Nanobody variants against the protease inhibitor Inh

Target, protease inhibitor Inh from Sphingomonadales: MAGATSGQVSEAPDAVPSVESSWFEGRWTFADENCDLPSNWTLIGGGNFVSEDLTGTWQWDGEKLVLNLVDLALDEETGEAGGRFQMEGPVMVVGSDQITLFVEPDIYILNRCPS

Starting nanobody binder, numbered sequentially along the chain: EVQLVESGGGLVQPGRSLTLSCAASGFVNRLSARGWYRQAPGKQRELVAAIRLTARLYADSVKGRFTISRDNAKNSIYLQMNSLRPEDTALYYCALARHLSGGRSESDYKYWGQGTQVTVSS

Here is the predicted structure of the unmutated complex.
Amino acid sequence: MAGATSGQVSEAPDAVPSVESSWFEGRWTFADENCDLPSNWTLIGGGNFVSEDLTGTWQWDGEKLVLNLVDLALDEETGEAGGRFQMEGPVMVVGSDQITLFVEPDIYILNRCPS
Amino acid sequence: EVQLVESGGGLVQPGRSLTLSCAASGFVNRLSARGWYRQAPGKQRELVAAIRLTARLYADSVKGRFTISRDNAKNSIYLQMNSLRPEDTALYYCALARHLSGGRSESDYKYWGQGTQVTVSS
């Protein structure tokens, strides 16, 4: 098992997980949080992404998970909203309910929430 | 584990400027909200400014005078404080969330520095 589970793992996985896009659909929480938080990520079939203060799209291209996101918070210095950013990177799948998403230099460990 | 070290505090006269810095060590991800809080003697700790990926948030009392910024290459955040007033006197804390959040609630922040003192007096 090649888990990105401890502070000793800093590399993206060598192996590409063999899952279809639909496998990622659902609600996901960060590993140190719980599924009742509004900050959870929802990956909707058809490619929409929703969270408390982020919206956008997601896709699995067979190698990387790609998120194109809009920050819904207003920038109080400029008065503008909708700052756009992309997160993308390979994924390590652990069992049926956990992923590690590698977006250099960051890692994100996410657990699937019950439907 | 993340450690935060504030610096740049000091004694300044009213109307002057000061820049606070906060260096983070350990793993810090790009999505984490960063914030500056302050606590004056006998008062509750209050948000001064927060920065998300793109959005900057300010307490009403500092808007227009203070600017939060960050430098990802140095793993650091800054608070530029202009037109300082005696009521800005406080212990200033740097704080970091583990993941993206609203940034306005103190409970969003998991890691805290020890604080740096700012004193504004003639």

All structures and outcomes described here are predicted by computation, and none has been checked by experiment.

Trial 1. With Asn29Ser and Arg30Glu in the binder's CDR1, predicted binding is essentially unchanged, and the starting design remains the parent, meaning the best design so far. Asn29 rests against target Asp106 and Tyr108, whereas Ser29 hydrogen-bonds to Asp106. Glu30 loses the backbone hydrogen bond that Arg30 makes to the same aspartate. The gain and loss may offset each other.

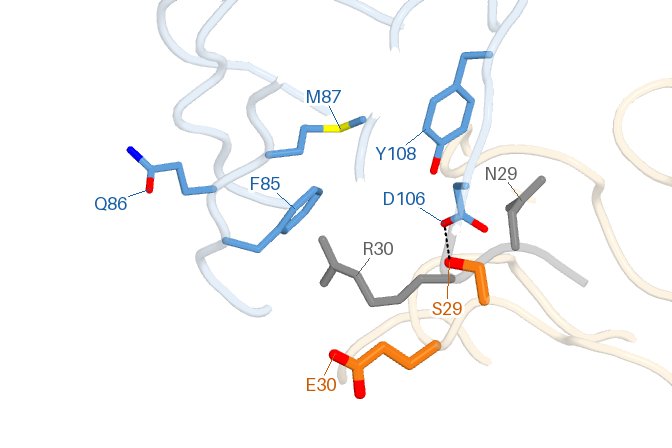
Asn29Ser and Arg30Glu near target Asp106 and Tyr108, with old side chains in gray, new ones in orange and target residues in blue. In every panel, a dashed line is a polar contact in that particular model; the text follows the consensus of the predictions, so the two can differ.

Trial 2. Ala55Phe and Tyr58Lys in CDR2 reduce predicted binding. Phe55 touches target Ala73 and Asp75, as the much smaller alanine does. Lys58 forms a salt bridge with target Glu77 but lacks the tyrosine's hydrogen bonds to Glu76 and Glu77. The new charge pair may be a poor exchange, or position 55 may have little room for a ring.

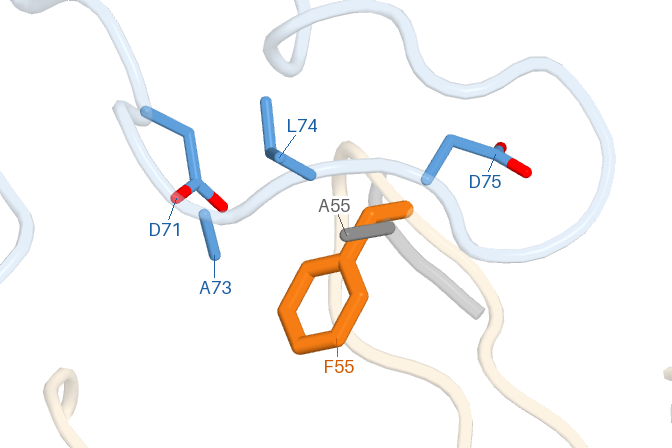
Ala55Phe beside target Ala73, Leu74 and Asp75.

Trial 3. Tyr58Phe in CDR2 and His99Tyr in CDR3 improve predicted binding, and this variant becomes the parent. Phe58 gives up a hydrogen bond to target Glu77, keeps its backbone bond to Glu76 and lies against both glutamates. Tyr99 retains contact with target Phe30 and Glu33 while moving its hydrogen bond from Glu33 to Asp32. Elsewhere, binder Arg30 gains a salt bridge to target Asp106, and binder Leu31 reaches target Phe30. Broader contact by either ring could explain the gain.

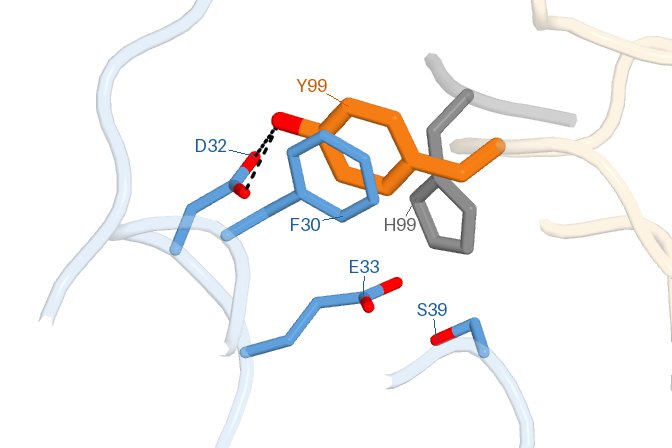
His99Tyr with target Phe30, Asp32 and Glu33.

Trial 4. Leu53Ile in CDR2 and Tyr99Asn are together predicted to be harmless, and the parent is kept. Isoleucine preserves the leucine's hydrophobic contact with target Phe85. Asn99 still meets target Phe30 and hydrogen-bonds to Glu33 in place of Asp32. The tyrosine's bond to Asp32 therefore appears dispensable, at least alongside Ile53.

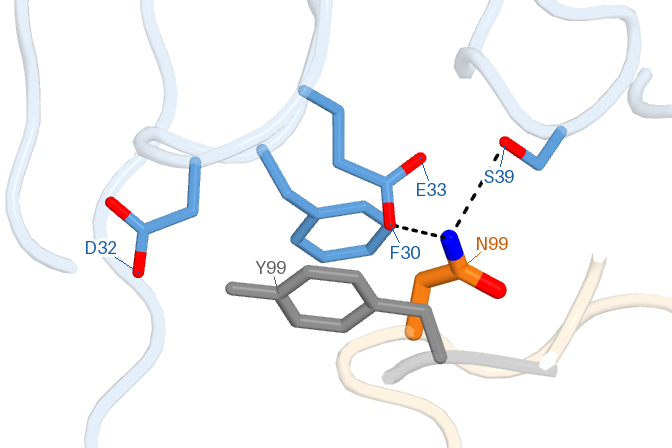
Tyr99Asn with target Phe30, Asp32 and Glu33.

Trial 5. Asn29Ser and the CDR2 mutation Leu57Lys leave predicted binding about the same, and neither is retained. Ser29 keeps contact with target Tyr108 but not Asp106, and Lys57 lies against target Glu76 as leucine does, without forming a salt bridge. Binder Arg30 loses its salt bridge to Asp106, while binder Arg104 switches from target Glu76 to Glu52. This acidic surface seems to offer Arg104 alternative partners.

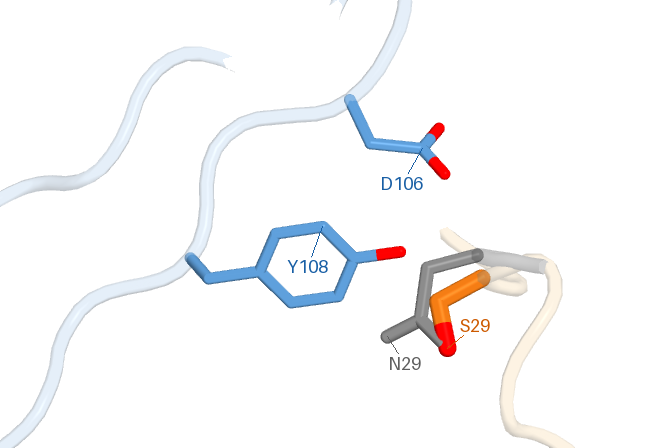
Asn29Ser beside target Asp106 and Tyr108.

Trial 6. Asn29His with Arg56Lys in CDR2 gives a far poorer predicted binder. His29 keeps the asparagine's contacts. Arg56 forms salt bridges with target Asp75 and Glu77, but Lys56 keeps only the one to Glu77, along with the backbone bond to Glu76. The binder also shifts on the target, and its Arg104 loses Glu76. Arginine's long reach and broad guanidinium group probably span this acidic loop better than lysine can, although the mutation is not tested alone.

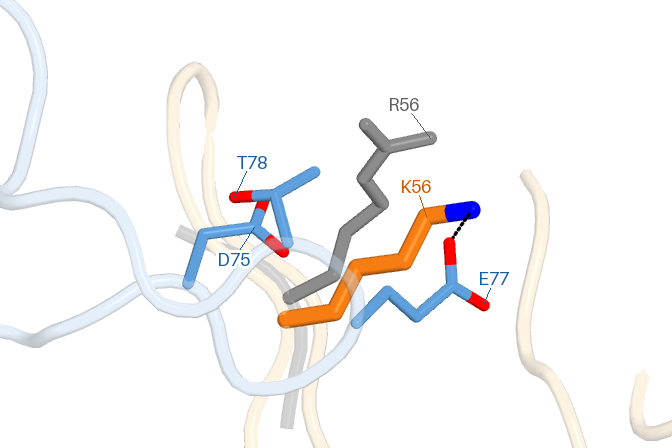
Arg56Lys with target Asp75, Glu77 and Thr78.

Trial 7. Leu31Ser in CDR1 and Arg98His in CDR3 come out behind in the prediction. Leu31 sits in a hydrophobic patch formed by target Phe30, Met87 and Tyr108, where serine offers only a hydrogen bond to Tyr108. His98 keeps the arginine's contact with target Glu33 and adds a hydrogen bond, but histidine is mostly uncharged. Lost nonpolar contact may contribute, as may repulsion where binder Asp108 now approaches target Glu52.

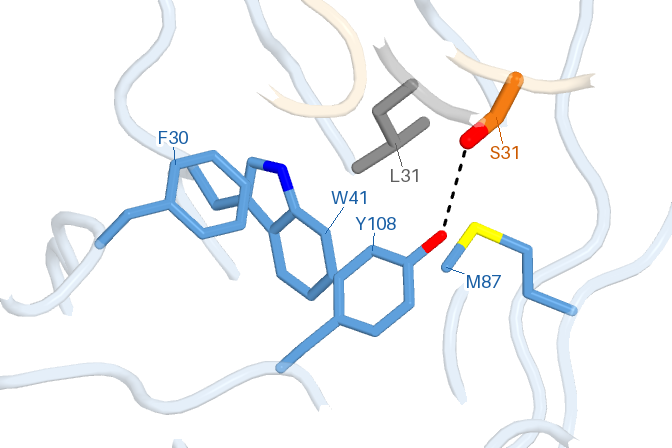
Leu31Ser with target Phe30, Trp41, Met87 and Tyr108.

Trial 8. Asn29Ser with Arg30Asn probably reduces predicted binding. Ser29 hydrogen-bonds to target Asp106 and Tyr108. Asn30 has no lasting partner, whereas the parent's Arg30 pairs with Asp106 and bonds to the target backbone at Val103 and Glu104. Arg30 lacks that salt bridge and those bonds in the starting design, which may be why replacing it is tolerated in trial 1.

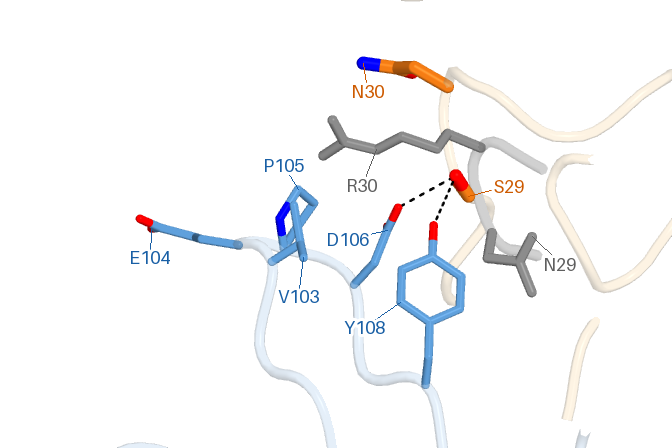
Arg30Asn and Asn29Ser near target Val103, Glu104, Asp106 and Tyr108.

Trial 9. The CDR3 pair Tyr99Phe and Arg104Gly is predicted to be very harmful. Phe99 stays against target Phe30 and Glu33 but loses Asp32, and glycine removes the salt bridge from position 104 to target Glu76. Since trial 4 gives up the Asp32 bond without penalty, the missing arginine is the likelier cause. Glycine may also make the loop more flexible.

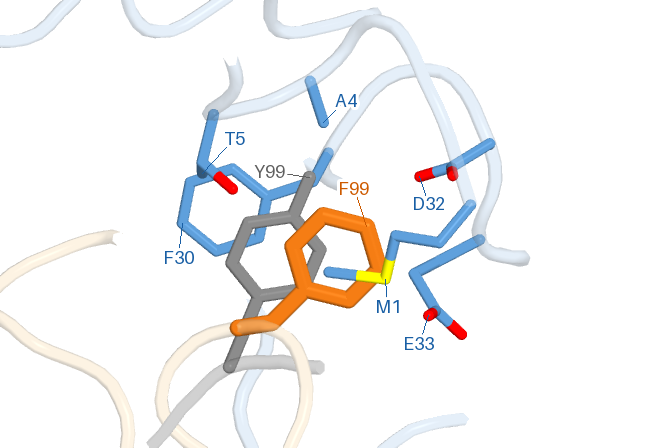
Tyr99Phe near target Phe30, Asp32 and Glu33.

Trial 10. With Asn29Ser and Arg104Trp, predicted binding is reduced. The binder docks differently, with Trp104 touching and hydrogen-bonding to target Glu33, whereas arginine pairs with Glu76. Ser29 bonds to target Tyr108 and no longer meets Asp106. Serine is tolerated there in trials 1 and 5, which suggests that the charge at position 104 helps to orient the binder.

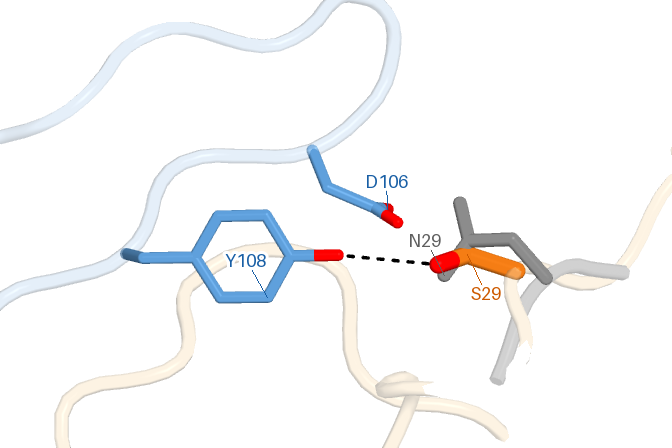
Asn29Ser near target Asp106 and Tyr108, with the old binder superimposed on the new pose.

Trial 11. Thr54Gly and Ala55Ile in CDR2 make a poorer predicted binder. Thr54 hydrogen-bonds to target Asp71 and rests on Gly83, while glycine only grazes Asp75 and Gly82. Ile55 adds target Leu74 to the alanine's contacts, but binder Leu31 loses target Phe30 and Tyr108. The extra hydrophobic contact apparently fails to make up for these losses, and the added bulk may itself be unfavorable.

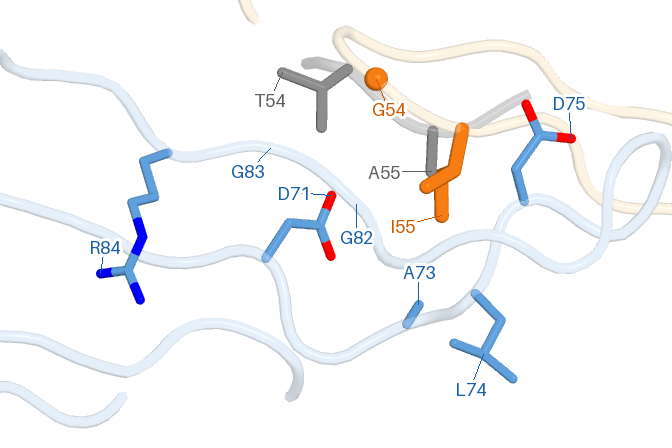
Ala55Ile and Thr54Gly with target Asp71, Ala73, Leu74, Asp75 and Gly83.

Trial 12. The variant carrying Asn29His and Ala55Arg falls behind the parent in the prediction. His29 keeps target Tyr108 and trades Asp106 for a bond to the Ile107 backbone. Arg55 gains a salt bridge to target Asp53 and touches Leu74 in place of Asp75, while neighboring Thr54 loses target Gly83. With trials 2 and 11, this suggests that position 55 suits a small residue, although each test includes another mutation.

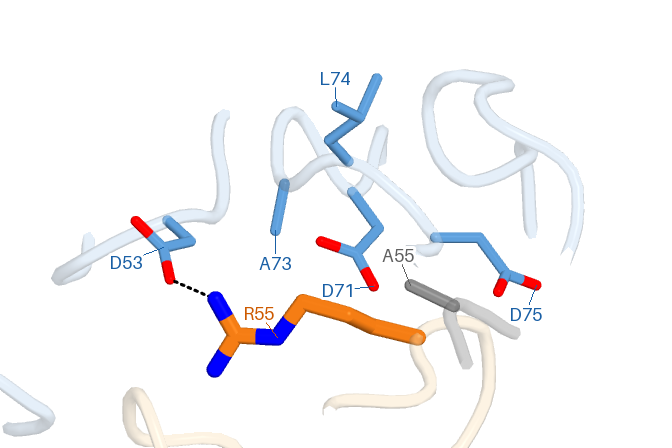
Ala55Arg with target Asp53, Ala73, Leu74 and Asp75.

Trial 13. Asn29Tyr combined with Arg98Tyr is predicted to be harmful. Tyr29 touches target Tyr108 but loses Asp106. Tyr98 keeps the arginine's contact with target Glu33 and adds Leu37, and binder Leu100 reaches target Phe30 and Trp41. The contacts do not clearly explain the result, though removing a positive charge near target Asp32 and Glu33 may matter, as it may in trial 7.

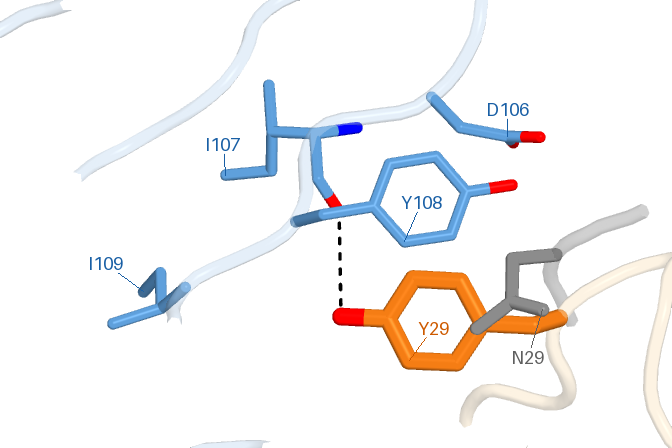
Asn29Tyr beside target Asp106, Ile107 and Tyr108.

Trial 14. Val28Gly in CDR1 with Leu53Val gives a better predicted binder, which becomes the parent. Position 28 only brushes target Asp106 before and after, and Val53 meets target Phe85 as leucine does. The contacts thus leave the gain unexplained. Glycine might let CDR1 relax, or the shorter valine might fit more easily against the ring.

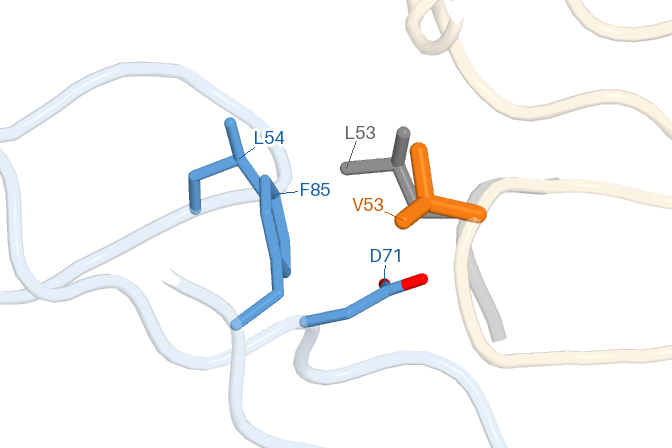
Leu53Val with target Leu54, Asp71 and Phe85.

Trial 15. Ala97Ser and Tyr99Phe in CDR3 come out ahead in the prediction, and both pass into the parent. Neither alanine nor serine at position 97 engages the target consistently. In the preceding parent, Tyr99 touches target Phe30 and Glu33 without bonding to Asp32, and Phe99 extends this contact to Leu37 and Ser39. Binder Leu100 also gains target Phe85, and binder Ser101 hydrogen-bonds to Ser39. Shedding an unused hydroxyl may let the ring settle closer, though Ser97 could help by shaping the loop. This result further implicates Arg104Gly in trial 9.

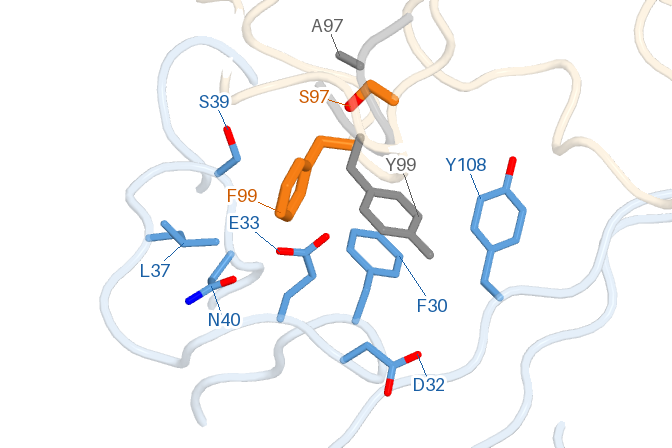
Tyr99Phe and Ala97Ser with target Phe30, Glu33, Leu37 and Ser39.

Trial 16. Arg52Pro in CDR2 and Arg104Leu greatly reduce predicted binding, so the parent stands. Arg52 forms salt bridges with target Asp53 and Asp71 and bonds to the Asp53 backbone, while Arg104 pairs with target Glu76. Neither replacement holds on to the target. The loss of these charge pairs is the likely cause, and proline may also distort CDR2.

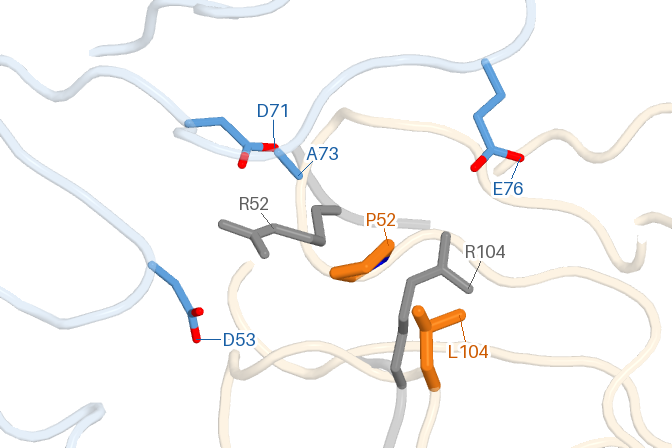
Arg52Pro and Arg104Leu with target Asp53, Asp71 and Glu76.

The best design overall is that of trial 15, which differs from the start by Val28Gly, Leu53Val, Tyr58Phe, Ala97Ser and His99Phe. It is a far better predicted binder than the start, and its interface is modelled with confidence.

Final sequence: EVQLVESGGGLVQPGRSLTLSCAASGFGNRLSARGWYRQAPGKQRELVAAIRVTARLFADSVKGRFTISRDNAKNSIYLQMNSLRPEDTALYYCALSRFLSGGRSESDYKYWGQGTQVTVSS

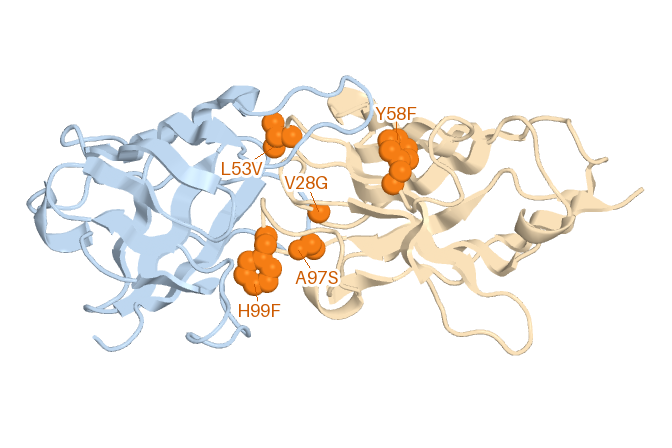
The whole final complex, with the target in pale blue, the binder in pale orange and side chains that differ from the start as orange spheres.

Against this target, the predictions favor a binder that meets the acidic surface with arginines. Binder Arg52 pairs with target Asp53 and Asp71, Arg56 with the loop from Asp75 to Glu77, Arg98 with Asp32, and Arg104 with Glu76. Every variant that replaces one of them is a poorer predicted binder, even with lysine at position 56, although none is mutated alone. Binder Lys63 and Lys110 add salt bridges to target Glu76 and Glu33, respectively, while the case for binder Arg30 is weaker.

The predictions also favor hydrophobic side chains over the target's nonpolar patch: binder Leu31 on target Met87, Val53 on Phe85, Leu100 on both, and Phe99 against Phe30 and Leu37. Binder Phe58 suits the stretch at target Glu76 and Glu77, and the compact Thr54 and Ala55 suit the surface around target Asp71 and Ala73. Binder positions 29, 53, 57 and 99 appear to accept some variation. The changes to avoid, as far as paired mutations show, are replacing the arginines at 52, 56, 98 or 104, enlarging Ala55, and shrinking Leu31 or Thr54.